Mutating a minibinder against an acyl carrier protein

The target is an acyl carrier protein from Streptomycetaceae: MNPAPHPETSEQVLDQMTGLLCERLGLLPEEVTHDARLREDLGMDSLDLVELVSILEENLGAPVDDEDAQRLSTVGEVVAHVVDLRGAAAAAAATAGAGAGAVR

The starting binder has 71 residues: MSEEEIIEIVLDKLSEKLPKRSPSVREKLRKYIGKFLKGEASEFRMKLLKEIVEDDPELYEFLIEERKKNQ

Here is the predicted structure of the unmutated complex.
């Protein structure tokens, strides 16, 4: 099986996001769970949310718009957002392999 | 007062909060404040800025007044 074409799984993304959140925001790994609420459970303030948006934009290579940022209330929603955007990028790359329509 | 001077005043007033953060937060805030001053900030971004400066209501009033002068 060729693992390179698969987008990252939610579990892989959760592990990656946990590491970044701990490093960048000073969170403890045991508190960064899928259902953990960013503000209510992890104690993130508005500066933490600004940093989260920066982490996401760096990881995705694309801006996170305000509507998407506003919707991110839990770690799971952050993970889902990353999975969705990386999945779209992988789909675009697969299309490029089949023809000249997509740019990557 | 220039946009850059306004931004540095705001970041200086936030200085106790910023040393705990990565450099990317400072740069992101620079962009948020700049967009706010140009009248390009969304309601969501304006709310975040208000929450970030809420300990210093004079700072938020300063930001609002400078936005008016720059428009």
């Amino acid at each position: 099986m060729n693992p390179a074409p698969h987008p990252e799984t939610s579990e892989q993304v959760l592990d990656q996001m946990t590491g970044l959140l701990c490093e960048r925001l000073g969170l403890l790994p045991e508190e960064v769970t899928h259902d953990a609420r960013l503000r209510e459970d992890l104690g993130m303030d508005s500066l933490d949310l600004v940093e989260l948006v920066s982490i996401l934009e760096e990881n995705l290579g694309a801006p996170v718009d305000d509507e998407d940022a506003q919707r991110l209330s839990t770690v799971g929603e952050v993970v889902a957002h990353v999975v969705d955007l990386r999945g779209a990028a992988a789909a675009a790359a697969a299309t490029a392999g089949a023809g000249a329509g997509a740019v990557r | 007062m220039s946009e850059e001077e306004i931004i540095e005043i705001v970041l200086d007033k936030l200085s106790e909060k910023l040393p705990k953060r990565s450099p990317s937060v400072r740069e992101k805030l620079r962009k948020y404040i700049g967009k706010f001053l140009k009248g390009e900030a969304s309601e969501f971004r304006m709310k975040l800025l208000k929450e970030i400066v809420e300990d210093d209501p004079e700072l938020y009033e300063f930001l609002i007044e400078e936005r008016k002068k720059n428009q």

The target's site is mostly helical. Its hydrophobic Leu47, Val50 and Val53 lie among the acidic Asp48, Glu51 and Glu57, with Arg39, Ser46 and a patch around Asp66 also meeting the binder. Every structure and binding effect here is computed, not measured. All mutations are in the binder, and each variant is made from, and compared with, the best design so far.

Problem: Loop residue Arg21 touches target Leu47 and pairs with Asp48; Lys28, in helix 2, touches target Val50 and Val53 and pairs with Glu57. Does R21Y + K28I help or hurt?

Solution: It helps in the prediction and is kept. Tyr21 lies against target Leu25, Leu47, Asp48 and Glu51, hydrogen-bonding to Asp48. Ile28 covers both valines and Ser54, while binder Ser22 gains hydrogen bonds to target Glu51 and Ser54. Better packing probably outweighs the lost salt bridges.

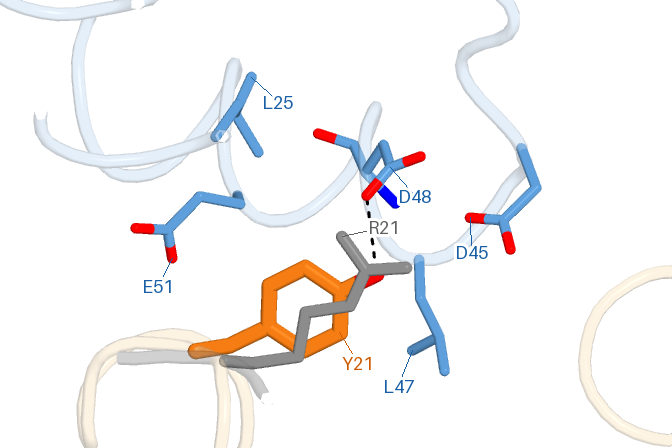
R21Y near target Leu47, Asp48 and Glu51, with the old side chain gray, the new one orange and target residues blue. Each close-up shows one of several predicted models, with close polar atoms joined by dashes; a bond that most other predictions lack is treated as absent in the text.

Problem: Leu18, in helix 1, grazes target Leu47, and Tyr21 spans Leu47, Asp48 and Glu51. What consequence does L18M + Y21N have for binding?

Solution: Predicted binding becomes much weaker. Neither replacement holds a contact, and binder Ser22 loses its bonds to target Glu51 and Ser54. Asparagine may be too small to replace the ring.

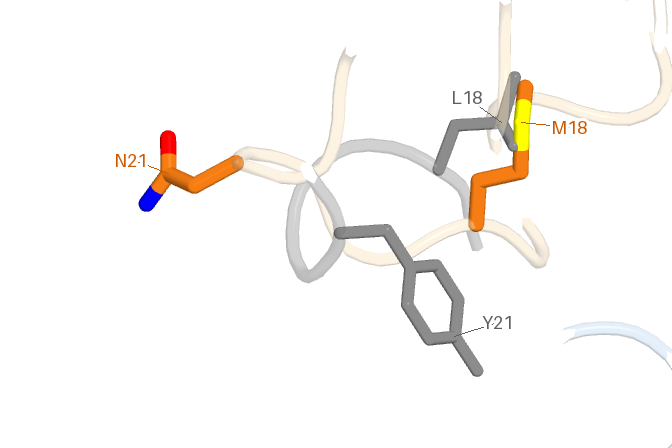
L18M + Y21N, old binder overlaid on the new pose, with no target residue close enough to draw.

Problem: Beside Tyr21, Ser22 hydrogen-bonds to target Arg24, Glu51 and Ser54. Explain what Y21K + S22M does to binding.

Solution: It impairs modelled binding. Lys21 touches target Leu47 and pairs with Asp45 and Asp48, but Met22 finds no steady partner. Salt bridges apparently cannot replace the ring and the serine's bonds together.

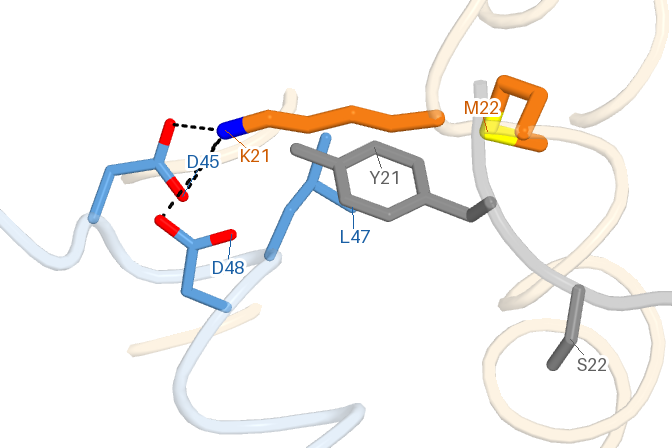
Y21K + S22M by target Asp45, Leu47 and Asp48, old binder overlaid on the new pose.

Problem: Ser24, in helix 2, brushes target Ser54 and Glu58; Arg45, in helix 3, pairs with target Asp66. Does S24G + R45Q make the binder stickier?

Solution: Yes, it is predicted to be stickier, and both mutations stay. Gly24 skims target Ser54, while Gln45 rests on Asp66 and hydrogen-bonds to it. A neutral partner seems sufficient there, though the contacts hardly explain the gain.

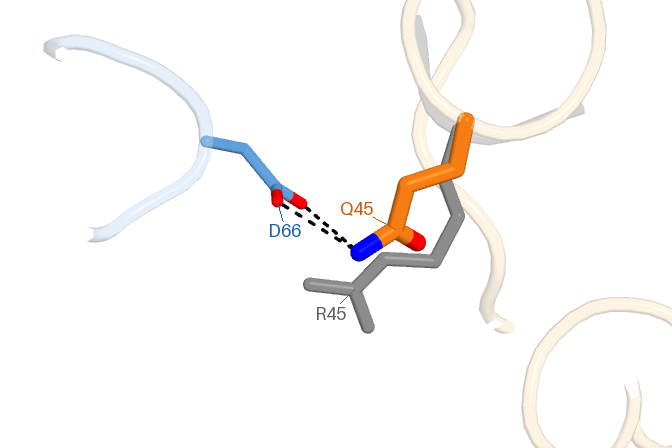
R45Q beside target Asp66.

Problem: Pro19, in helix 1, and Lys35, in helix 2, have no steady target contact. Does P19K + K35N help or hurt?

Solution: It helps, by computation, and is carried forward. Neither new residue engages the target, although binder Phe44 regains contact with target Asp66. Removing a proline might steady the helix; the contacts offer little explanation.

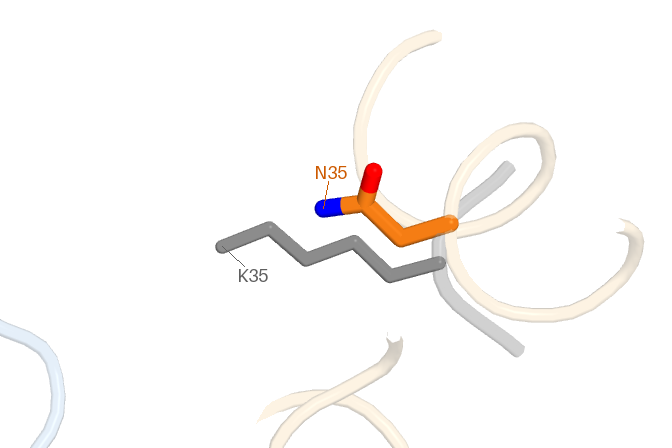
K35N, with no target residue near enough to draw.

Problem: Gln45 hydrogen-bonds to target Asp66, while Lys68, in helix 4, has no target partner. What does Q45R + K68R mean for binding?

Solution: Predicted binding is essentially unchanged, so the variant is not adopted. Arg45 restores the salt bridge and Arg68 makes no steady contact. Target Asp66 appears to accept either glutamine or arginine.

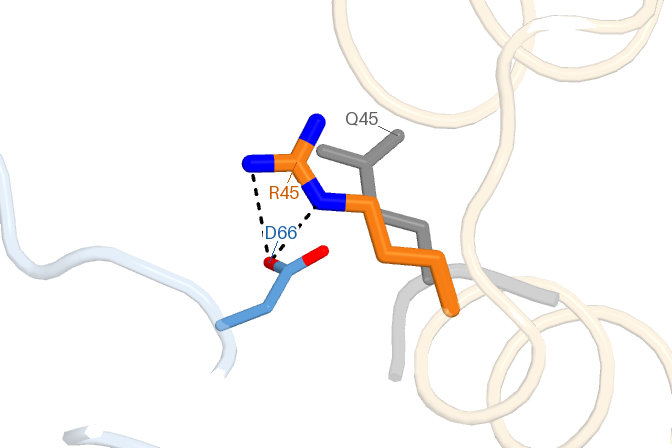
Q45R beside target Asp66.

Problem: Phe36, in helix 2, has no steady target contact; Phe44, in helix 3, rests on target Asp66, Ala69 and Gln70. Explain what F36Y + F44R does to binding.

Solution: It enhances predicted binding and becomes the best design so far. Arg44 still touches target Ala69 and Gln70 and forms a salt bridge with Asp66, while binder Leu29 meets target Val50. Arginine plausibly supplies both packing and complementary charge, though Tyr36, without contacts, could contribute indirectly.

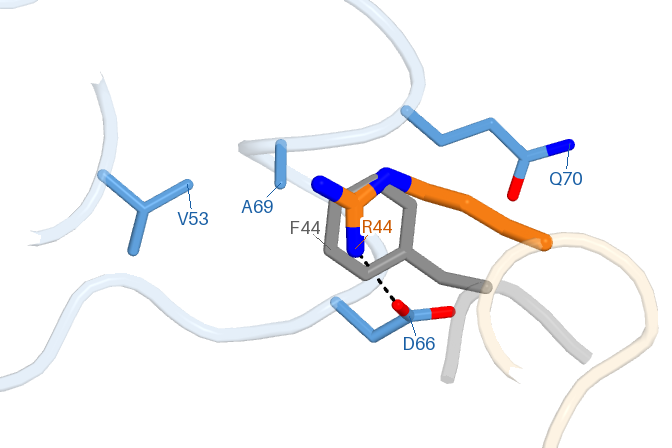
F44R near target Asp66, Ala69 and Gln70.

Problem: Leu18 leans on target Leu47, and Ser22 bonds to target Arg24, Glu51 and Ser54. Does L18K + S22A make the binder stickier?

Solution: No, it is far less sticky in the model. Lys18 loses contact, Ala22 only grazes target Arg24 and Glu51, and binder Tyr21 releases target Asp48. Losing both a hydrophobic contact and a hydroxyl probably loosens the loop's hold.

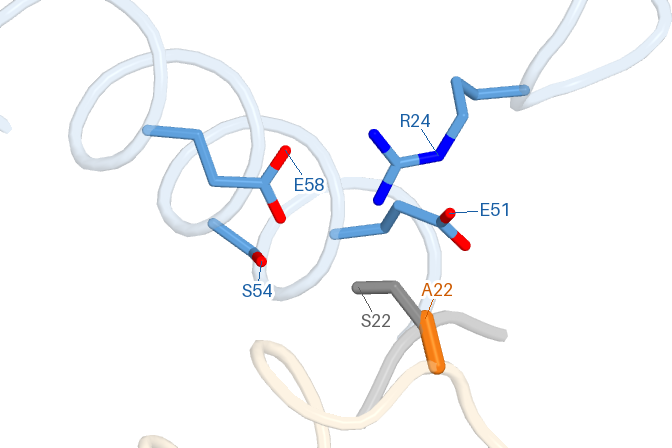
S22A among target Arg24, Glu51 and Ser54.

Problem: Tyr21 hydrogen-bonds to target Asp48, and Arg44 pairs with target Asp66. Does Y21H + R44A help or hurt?

Solution: It hurts predicted binding badly. His21 keeps similar packing but bonds to target Glu51 instead. Ala44 touches target Asp66, Glu67 and Gln70 without a salt bridge, and binder Ser42 lets go of Asp66. Either lost link to an aspartate could be responsible.

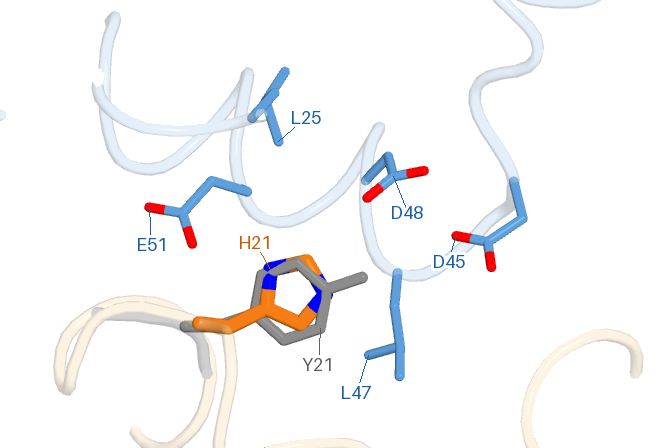
Y21H near target Leu47, Asp48 and Glu51.

Problem: Arg44 pairs with target Asp66, while Lys47, also in helix 3, sits near the like-charged target Arg39. What consequence does R44L + K47G have?

Solution: Computed binding becomes weaker. Leu44 touches target Asp66 and Gln70, and Gly47 has no partner. Any relief from repulsion seems outweighed by the missing salt bridge or by glycine loosening the helix.

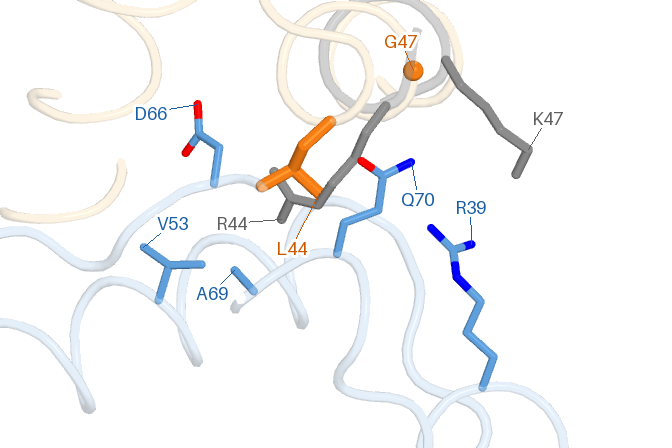
R44L + K47G near target Arg39, Asp66 and Gln70.

Problem: Ile28 covers target Val50, Val53 and Ser54; Ile52, in helix 3, rests on target Ser46 and Leu47. Explain the effect of I28S + I52Q.

Solution: It severely impairs predicted binding. Ser28 scarcely reaches target Val50, although Gln52 keeps touching Leu47 and hydrogen-bonds to Ser46. Polar replacements probably cover this hydrophobic surface poorly.

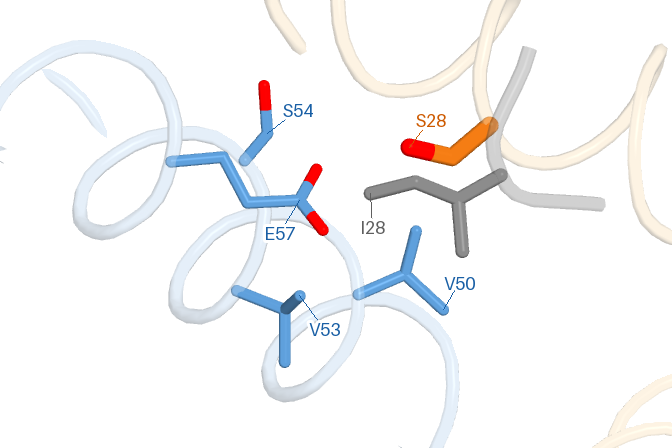
I28S near target Val50, Val53 and Ser54.

Problem: Ser22 bonds to target Arg24, Glu51 and Ser54, which Gly24 also skims. Does S22Y + G24T make the binder stickier?

Solution: No, it is predicted to be less sticky. Thr24 bonds to target Ser54, but Tyr22 lies against target Arg24 and retains only the backbone bond to Glu51. The ring probably cannot put its hydroxyl where serine does.

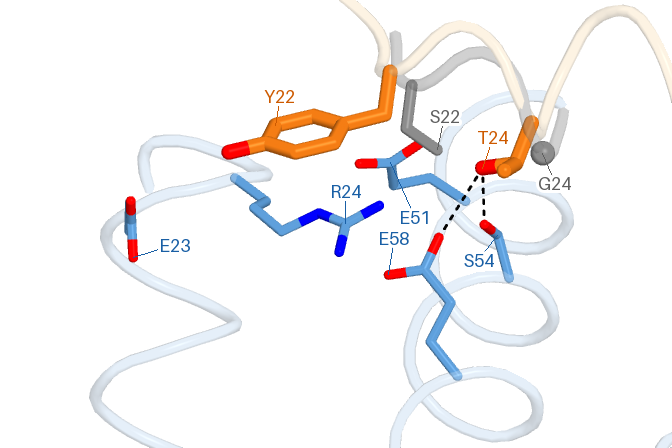
S22Y + G24T near target Arg24, Glu51 and Ser54.

Problem: Ser22 holds its polar network, and Leu29, in helix 2, touches target Val50. Does S22Y + L29F help or hurt?

Solution: It hurts greatly in the model. Tyr22 bonds to target Glu23 but again lacks serine's side-chain bonds, and Phe29 hardly meets Val50. The larger drop may reflect a poorly fitting Phe29 or the absence of Thr24.

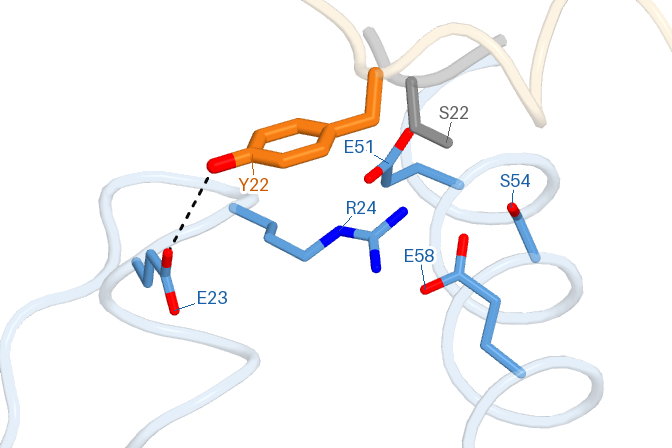
S22Y near target Glu23, Arg24 and Glu51.

Problem: Lys17, in helix 1, touches target Leu47, and Gln45 bonds to target Asp66. What consequence does K17R + Q45Y have?

Solution: Predicted binding becomes much weaker. The binder cannot be placed reliably on the target, so there are no trustworthy contacts to explain why.

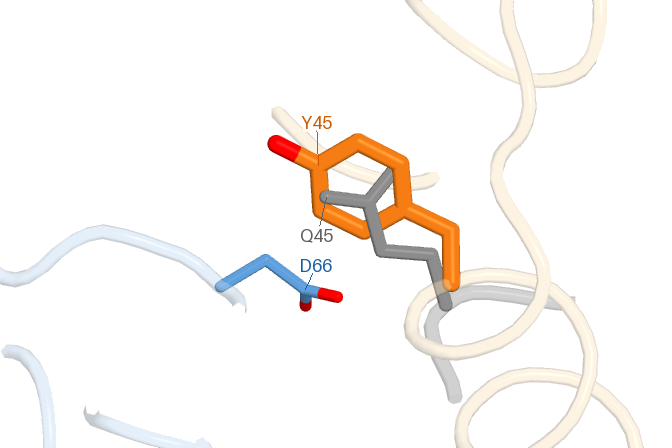
Q45Y by target Asp66, with the variant overlaid on the earlier design's pose.

Problem: Ser22 bonds to target Arg24, Glu51 and Ser54. The binder's own Glu51, in helix 3, pairs with target Arg39 and bonds to Ser46. Explain what S22Q + E51N does.

Solution: It sharply impairs computed binding. Gln22 keeps only its backbone bond, and Asn51 holds target Ser46 but not Arg39. Weakening both polar anchors is the likely cost.

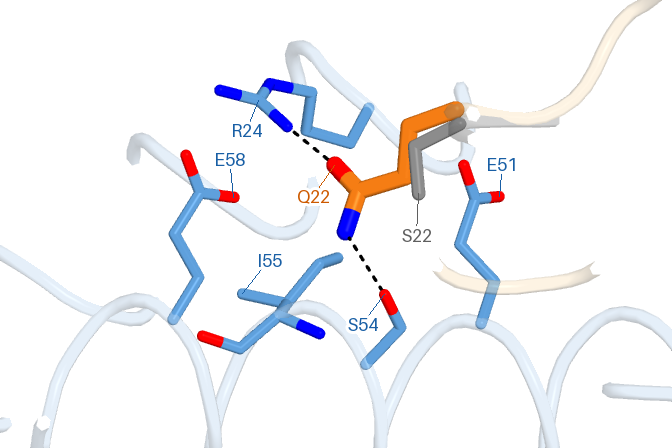
S22Q near target Arg24, Glu51 and Ser54.

Problem: Tyr21 lies on target Leu47, Asp48 and Glu51, and Ile28 on target Val50, Val53 and Ser54. Does Y21I + I28F make the binder stickier?

Solution: No, it is predicted to be far less sticky. Phe28 additionally reaches target Glu57, but Ile21 loses contact and binder Ser22 releases target Glu51 and Ser54. Hydrophobicity alone seems unable to replace the tyrosine.

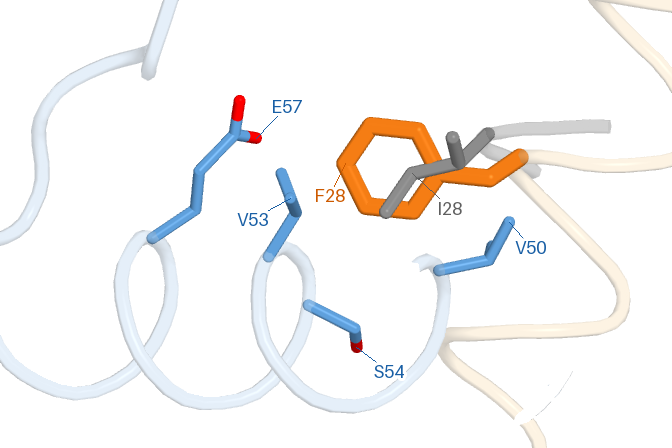
I28F near target Val50, Val53, Ser54 and Glu57.

The best design overall carries P19K + R21Y + S24G + K28I + K35N + F36Y + F44R + R45Q. Its modelled interface is confident, and it is predicted to bind far better than the start: MSEEEIIEIVLDKLSEKLKKYSPGVREILRKYIGNYLKGEASERQMKLLKEIVEDDPELYEFLIEERKKNQ

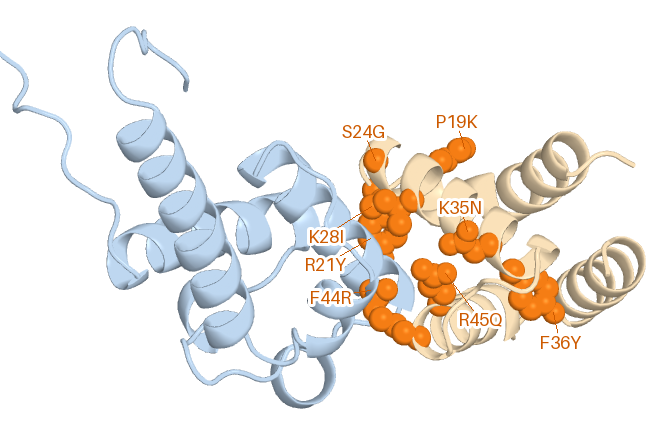
The final complex, target pale blue and binder pale orange, with changed side chains as orange spheres.

The predictions favor hydrophobic cover for target Leu47, Val50 and Val53, supplied by binder Leu18, Val25, Ile28, Leu29 and Ile52. In the binder's loop, they favor tyrosine at 21, packing while bonding to target Asp48, and a small hydroxyl at 22 for target Arg24, Glu51 and Ser54. Target Asp66 suits arginine at binder position 44 and glutamine or arginine at 45, while target Arg39 suits glutamate at 51.

Because mutations come in pairs, individual effects remain inferences. Still, the predictions argue against replacing binder Tyr21 or Ser22, removing the charge at binder position 44 or 51, or putting polar side chains over the target's hydrophobic patch.